# A minibinder on an ArsR/SmtB family transcription factor

The surface this binder covers is built from a few helices and a neighboring pair of strands. The helices present a hydrophobic patch bordered by basic side chains, while the strands and their connecting loop offer hydrogen-bonding groups. The target is a metalloregulator ArsR/SmtB family transcription factor from Anaerobiospirillum, and the design is a helical minibinder of 80 residues.

Target sequence: MPAKASDPDKTKAKTTTKARKTAKAKAPVELTTTEQEPKTALDLTPQDSELSGELMSSDDTEILSAFFKALADPSRLNIVFVLLKYKQLSVGDIAEKTKMSISAVSHQLAILRMRKLVTVKRDGVKNFYGLCDDHVSKVIEMAIEHIHED

Starting binder: SEEEVERALNAKHEAVNELMRAVKERHGRAAFDALVDALAEGPFEAMLPVVERLGKEDPEIYELYEEAYEAKQRYLEALQ

Predicted structure:
Amino acid sequence: MPAKASDPDKTKAKTTTKARKTAKAKAPVELTTTEQEPKTALDLTPQDSELSGELMSSDDTEILSAFFKALADPSRLNIVFVLLKYKQLSVGDIAEKTKMSISAVSHQLAILRMRKLVTVKRDGVKNFYGLCDDHVSKVIEMAIEHIHED
Amino acid sequence: SEEEVERALNAKHEAVNELMRAVKERHGRAAFDALVDALAEGPFEAMLPVVERLGKEDPEIYELYEEAYEAKQRYLEALQ
């Protein structure tokens, strides 16, 4: 039987083309105090009142500021990155992966715990550290993604 | 031994937690934040000026700091 595939398998010329699209985020986070609702063509306020009271709280602002202040340190960021990758580690494992002394890791972990970035679970006599929750992980992942925009 | 190191680490955690909880509950978030900021910017002893200020009116804060400091020292010794 002659295998007669007069197939039109001729593919288009294989050209590797790199088209880059720069997407600029044009929606800057802006808070507008709407004093004149009838004239505003845009509705930049949150729908309903779900966020109005809580976003205006000075306590929330200070707590959030302290949260980010704890991340503003390369040694603490390195610990956070290792915990993002490995999920749960002992102090000794963190020290090995970050190339920090065990005492330095312990010091930084205390700060991260006080700011609710890291939690600890006791399993027998050992303590295992991890990021507090998925929200912390997502914030760090988004920040990393942002700084690699090049 | 590894078990000694872990017991010392647990004791340090508990002593520090008791200090920080007492400060937050009895002296408020601003005092708690001042201690965390001091610890973030310096060694463990950087908390001492805040602890001394609070300890003038609340001597238990100073006692809790001393216990946490001693637990830290025992942990460092266990690591050697």
């Amino acid at each position: 039987m002659p295998a007669k595939a007069s197939d039109p398998d001729k593919t288009k010329a294989k050209t590797t083309t790199k088209a880059r699209k720069t997407a600029k985020a044009k929606a800057p986070v802006e808070l507008t105090t709407t004093e004149q609702e009838p004239k505003t063509a845009l509705d930049l306020t949150p729908q309903d009142s779900e966020l109005s009271g809580e976003l205006m709280s000075s306590d929330d602002t200070e707590i959030l500021s302290a949260f980010f202040k704890a991340l503003a340190d390369p040694s603490r960021l390195n610990i956070v990155f290792v915990l993002l990758k490995y999920k749960q580690l002992s102090v000794g494992d963190i020290a090995e992966k970050t190339k920090m002394s065990i005492s330095a890791v312990s010091h930084q972990l205390a700060i991260l715990r006080m700011r609710k970035l890291v939690t600890v679970k006791r399993d027998g006599v050992k303590n295992f550290y991890g990021l507090c929750d998925d929200h912390v992980s997502k914030v760090i992942e988004m920040a990393i993604e942002h700084i690699h925009e090049d | 031994s590894e078990e000694e190191v872990e017991r010392a680490l647990n004791a340090k955690h508990e002593a520090v937690n008791e200090l920080m909880r007492a400060v937050k509950e009895r002296h408020g978030r601003a005092a708690f934040d001042a201690l965390v900021d001091a610890l973030a910017e310096g060694p463990f002893e950087a908390m001492l000026p805040v602890v001394e200020r609070l300890g003038k009116e609340d001597p238990e804060i100073y006692e809790l700091y001393e216990e946490a400091y001693e637990a830290k020292q025992r942990y460092l010794e266990a690591l050697q």

All structures and binding changes here are computed predictions, with nothing measured at the bench.

At the outset, binder helix 2 lies across target I111, M114 and R115, and the loop after it meets target H107. Helix 1 reaches the strands, and helix 4 rests near target I102 and S106. Each trial makes one mutation in the best binder so far, which we call the reference.

## Helix 2 and the adjoining loop

Trial 1, V36E, yields a binder predicted to grip the target far less firmly than the reference, here the starting design. Binder V36 sits against target M114 and R115, and with glutamate there the complex cannot be placed reliably. A nearby arginine might seem to invite an acid, but the cost of burying a charge beside methionine probably dominates.

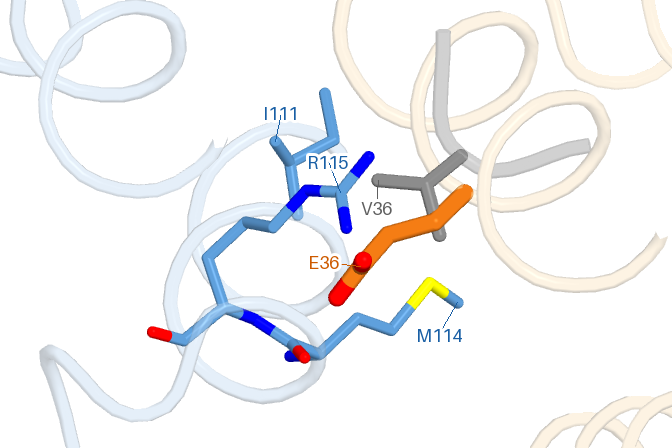
V36E laid onto the earlier pose, with the old side chain gray, the new one orange, and target I111, M114 and R115 blue. Dashes in these pictures mark polar contacts in a single prediction; the text follows the consensus of the predictions, so the two can differ.

In trial 2, D33E is predicted to reduce affinity sharply. Binder D33 forms a salt bridge with target R115, whereas the variant has no dependable binding mode. Since the charge is unchanged, the likely problem is reach: an extra methylene may carry the carboxylate out of position.

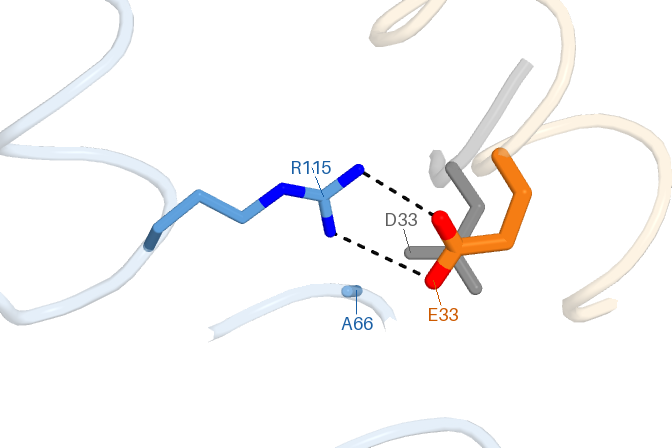
D33E beside target A66 and R115.

P43V, in trial 3, is worth a look because it severely impairs modelled binding. Binder P43 only grazes target H107, so its contacts hardly explain why the variant's placement becomes uncertain. Proline restricts the backbone, and may hold this loop in the shape its neighbors need.

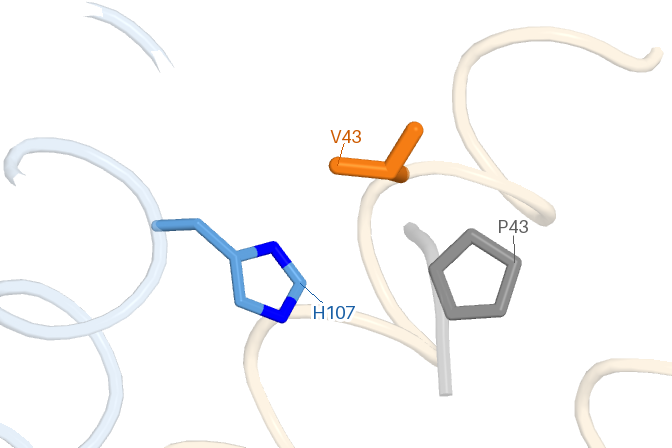
P43V laid onto the earlier pose, near target H107.

Trial 4 alters the binder by D37G, and its predicted grip loosens greatly. Binder D37 pairs with target K69 and R115. Glycine gives up those salt bridges and also tends to destabilize helices, either of which could explain why no convincing complex emerges.

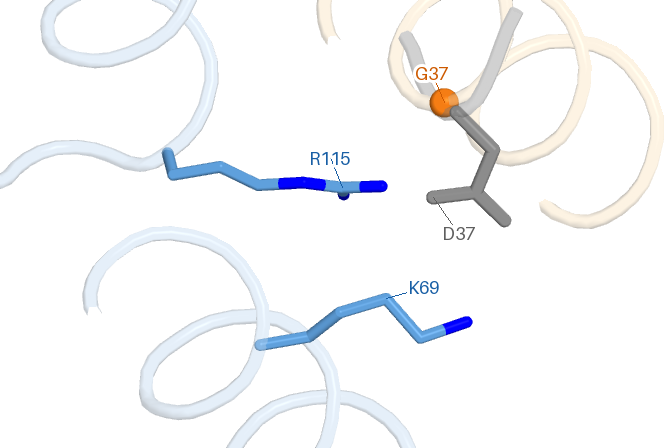
D37G laid onto the earlier pose, with target K69 and R115.

The V36W variant of trial 5 looks, by prediction, like a far worse binder than the reference. Valine's fit against target M114 and R115 gives way to an unresolved pose. Tryptophan is hydrophobic but much larger, so this trial and V36E together suggest a site that needs something both nonpolar and compact.

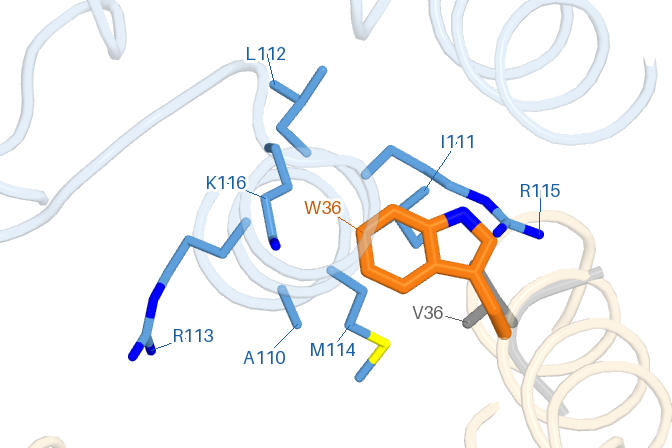
V36W laid onto the earlier pose, against the target stretch from A110 to K116.

## Around the rim of the interface

In trial 6, the computed effect of E6I on binding is strongly detrimental. Binder E6, early in helix 1, leans on target V125 and K126, and the isoleucine variant has no trustworthy pose. This end of the interface may prefer a polar residue, or may accommodate a β-branched one poorly.

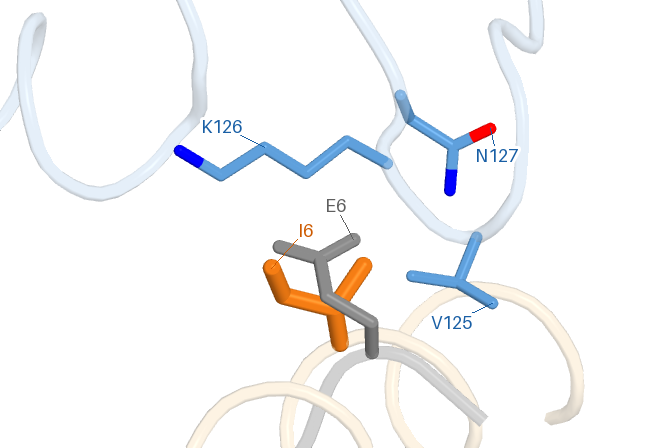
E6I laid onto the earlier pose, with target V125, K126 and N127.

Trial 7, F32Y, gives a binder expected to hold the target less firmly than the reference. Binder F32 just brushes target M114 and R115, and once the hydroxyl is added the docking is uncertain. Perhaps that polar group finds neither room nor a partner, though such light contacts cannot settle the matter.

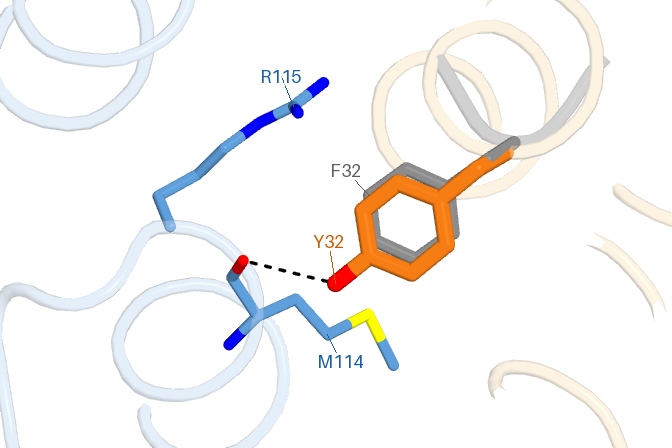
F32Y next to target M114 and R115.

G42S, in trial 8, is predicted to lower affinity by a wide margin. The backbone of binder G42 hydrogen-bonds to target H107, while the serine variant finds no clear seat. Serine has the same backbone groups, so the loop plausibly depends on a conformation or close approach that glycine allows. The starting design is still the reference.

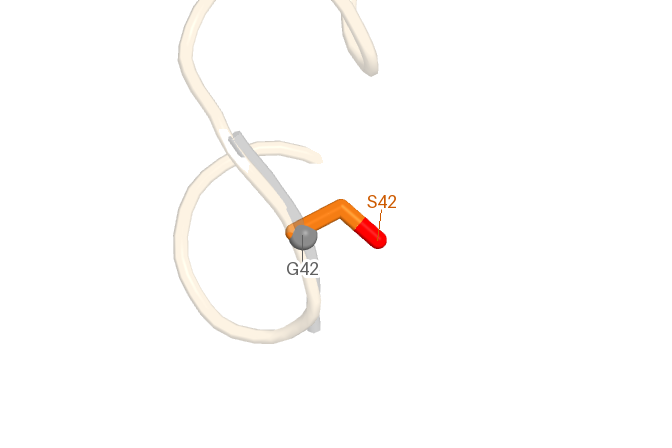
G42S laid onto the earlier pose, with no target residue near enough to draw.

Trial 9, E14D, deserves attention because it greatly improves predicted binding. Binder E14 has no consistent partner on the target, but D14 makes a salt bridge with target R122. The binder also moves, bringing its N10 against target R122 and its H13 against target R113. The shorter acid may help helix 1 seat better, although the salt bridge and the repositioning cannot be separated. E14D is carried into the new reference.

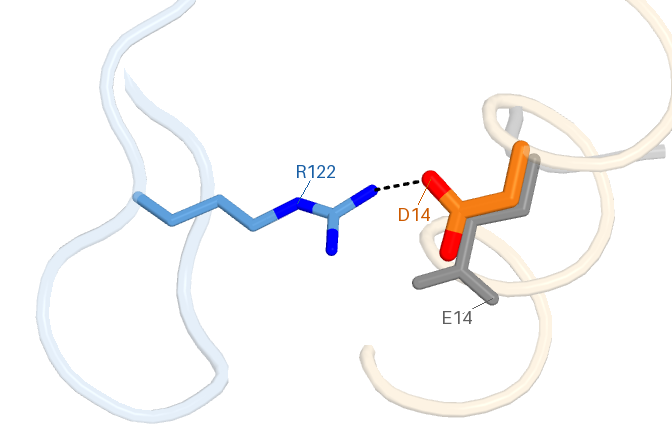
E14D with target R122.

Trial 10 introduces R29F, and the modelled grip stays about as it was. Binder R29 starts the run paired with target D59 and E62, but in the present reference it lies against target I63. Phenylalanine does the same in a shifted pose, suggesting that nonpolar contact is enough here. The reference keeps arginine.

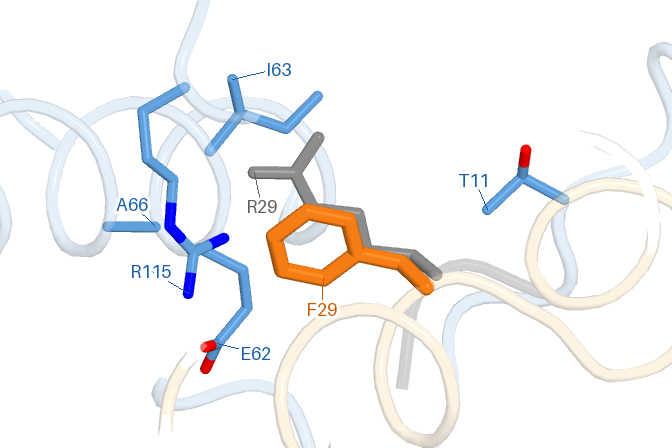
R29F among target residues including E62, I63, A66 and R115.

In trial 11, the G42N variant looks like a much poorer binder than the reference in the prediction. The pose changes, and the backbone hydrogen bond to target H107 dwindles to a glancing contact. Serine and asparagine have now both been costly, which strengthens the inference that this loop position is best left without a side chain.

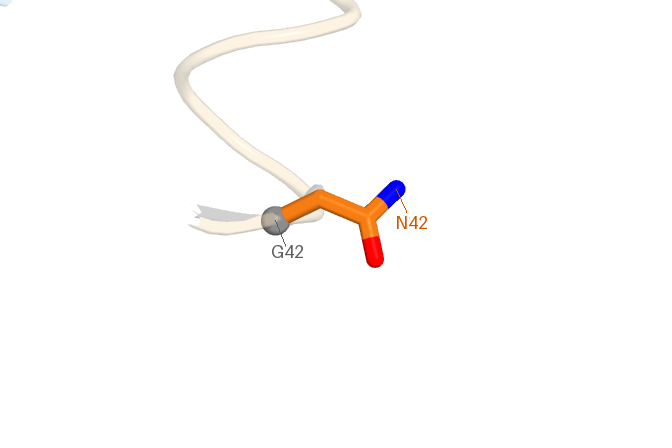
G42N, with the old binder laid onto the new pose and no target residue in drawing range.

## Helix 1 and the patch around target M114

The predicted effect of N17D, in trial 12, is favorable for binding. Binder N17 scarcely reaches target R113, whereas D17 forms a salt bridge with it as the pose adjusts. The two side chains are nearly the same size, so the added negative charge is the natural explanation. N17D joins E14D in the reference.

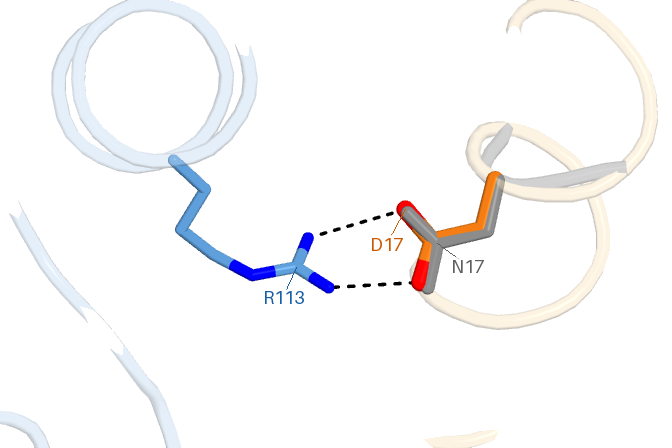
N17D and target R113, with the old binder laid onto the new pose.

Trial 13, K12Q, yields a binder computed to grip about as firmly as the reference. Binder K12 hydrogen-bonds to target S106, and glutamine keeps no lasting contact. That bond apparently adds little, as is common where water competes for polar groups. The mutation is not kept.

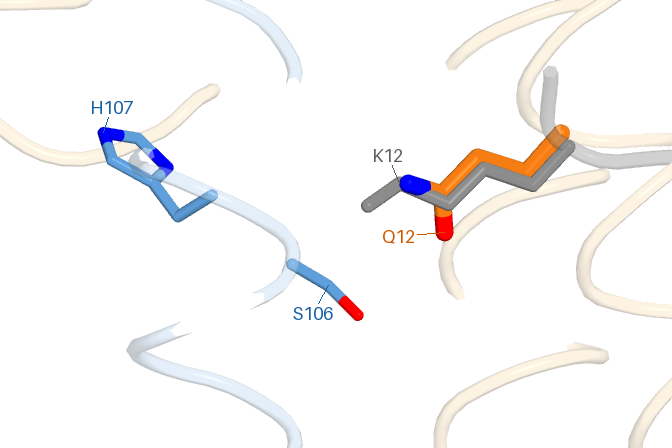
K12Q near target S106 and H107.

Trial 14 repeats V36E on the current reference, and it is predicted to cut affinity steeply. Valine's contact with target M114 and R115 is again replaced by a complex too uncertain to interpret. The salt bridges gained on helix 1 evidently do not compensate for a charge at this position.

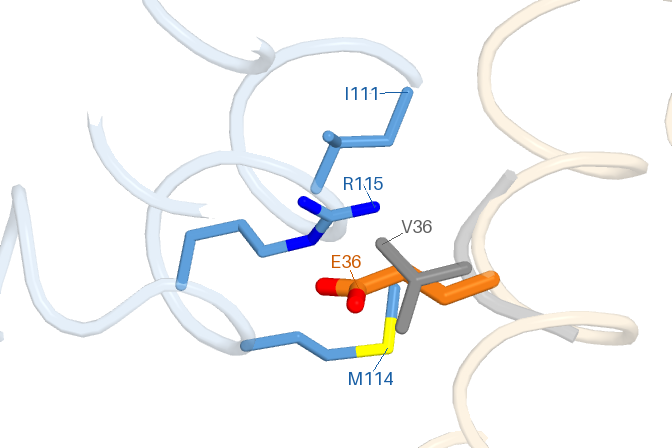
V36E with target I111, M114 and R115.

V16F, in trial 15, merits a look because it improves modelled binding. Binder V16 only skims target M114, while phenylalanine lies against both A110 and M114 of the target. As the pose shifts, binder H13 gains packing with target V120 and N127, and binder L39 loses its contact with target M114. The ring probably covers hydrophobic surface that valine is too short to reach. The reference now carries V16F as well.

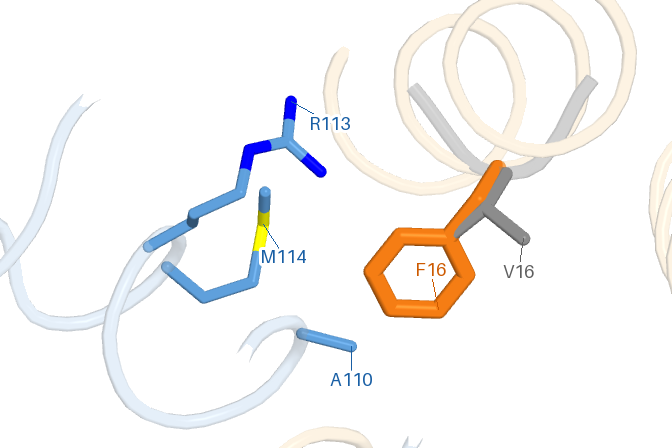
V16F beside target A110, R113 and M114.

## Polar contacts and helix 4

Trial 16 applies the reversion D14E, and the expected grip is essentially unchanged. The binder moves, the salt bridge to target R122 fades to a marginal contact, and binder N10 loses its backbone hydrogen bond to that arginine. Given how much this position matters in trial 9, one reading is that the mutations adopted since then make the bridge dispensable. D14 stays in the reference.

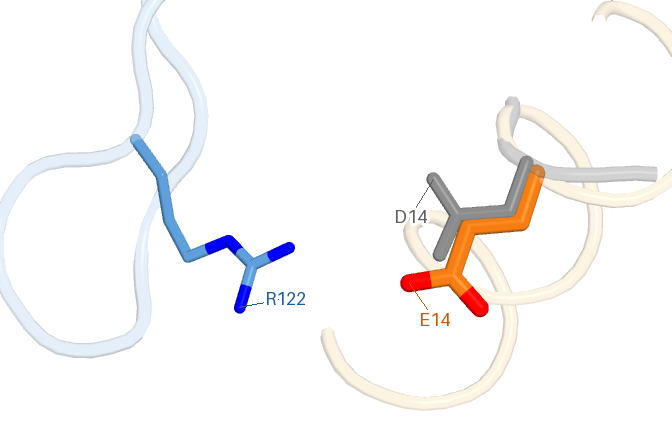
D14E with target R122.

In trial 17, the D37G variant looks neither better nor worse than the reference in predicted binding. The salt bridges to target K69 and R115 disappear, leaving only faint contact with the latter. The same mutation is very damaging in trial 4, so better anchoring through helix 1 may have reduced the dependence on this acid. The reference retains D37.

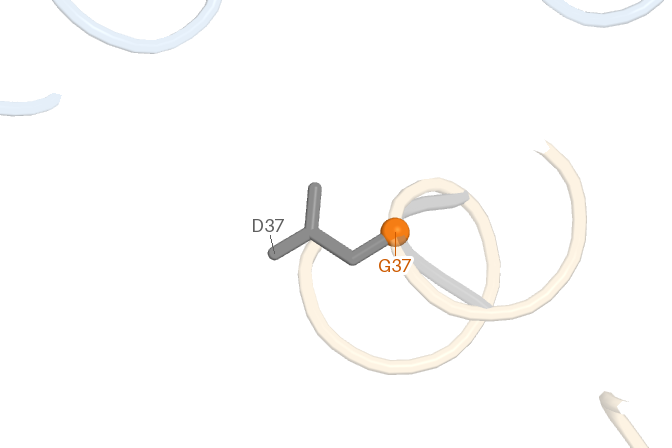
D37G, with the old binder laid onto the new pose and no target residue close enough to show.

The computed effect of E6N, in trial 18, is neutral. Asparagine still rests on target V125 and K126 but lacks the hydrogen bonds that binder E6 now makes to target N127. In the altered pose, binder N10 loses its backbone hydrogen bond to target R122, and binder H13 trades packing with target V120 and N127 for a hydrogen bond to target R113. A polar residue may suffice here, but E6I was tried on a different reference, so the comparison is loose. E6 is retained.

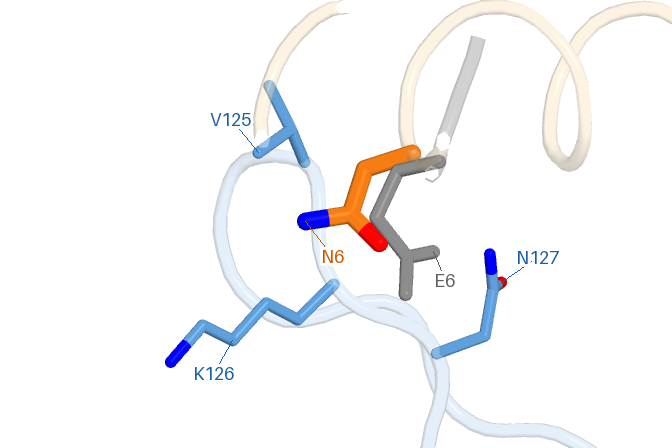
E6N alongside target V125, K126 and N127.

Trial 19, Y75F, produces a binder predicted to hold on about as firmly as the reference. Binder Y75, on helix 4, makes only light contact with target V91, I102 and S106, while phenylalanine settles against that serine. With the accompanying shift, binder L9 meets target V91 and binder L79 meets target S103, but binder H13 leaves target V120. The hydroxyl seems unnecessary, and the reference is unchanged.

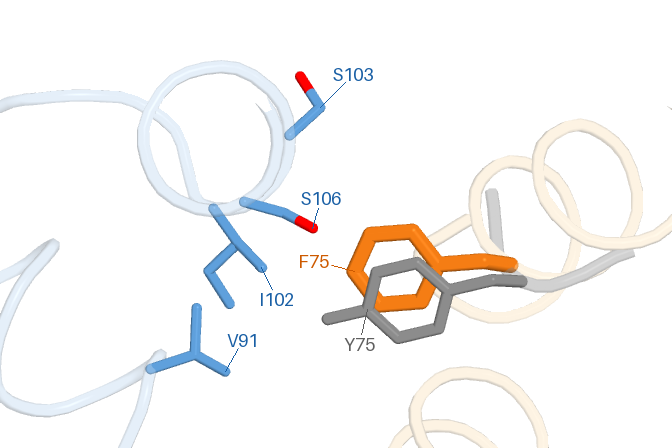
Y75F with target V91, I102, S103 and S106.

## The assembled interface

The best design is the one from trial 15, carrying E14D, V16F and N17D. It is predicted to bind far better than the starting design, and its interface is modelled with confidence.

Final binder: SEEEVERALNAKHDAFDELMRAVKERHGRAAFDALVDALAEGPFEAMLPVVERLGKEDPEIYELYEEAYEAKQRYLEALQ

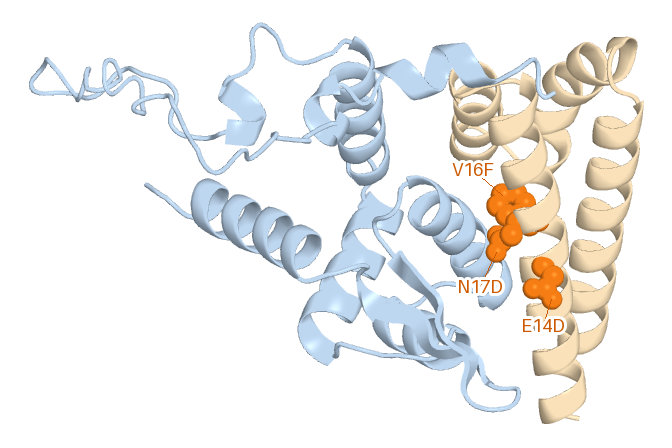
The whole final complex, with the target pale blue, the binder pale orange, and side chains that differ from the start as orange spheres.

## What this target wants from a binder

The predictions favor nonpolar cover over target A110, I111 and M114, with size matched to each position. Binder position 16 benefits from phenylalanine, whereas position 36 does far better with compact valine than with glutamate or tryptophan. Binder M20, F32, L39 and A40 complete that surface, and at position 32 phenylalanine is preferred to tyrosine.

Around the patch, they favor short acids facing the target's basic residues: binder D14 at target R122, D17 at R113, D33 at R115, and D37 at K69 and R115. Length can matter as well as charge, and so does context. Aspartate at positions 14 and 37 makes a large difference in the starting background, yet either can be replaced singly in the best design with little predicted change.

Binder N10 and H13 engage the target's strands, though neither is mutated here, and positions 6, 12, 29 and 75 each tolerate a substitution without gain. The changes to avoid, on these predictions, are charge or bulk at binder position 36, a longer acid at 33, isoleucine at 6, and replacement of G42 or P43 in the loop that meets target H107.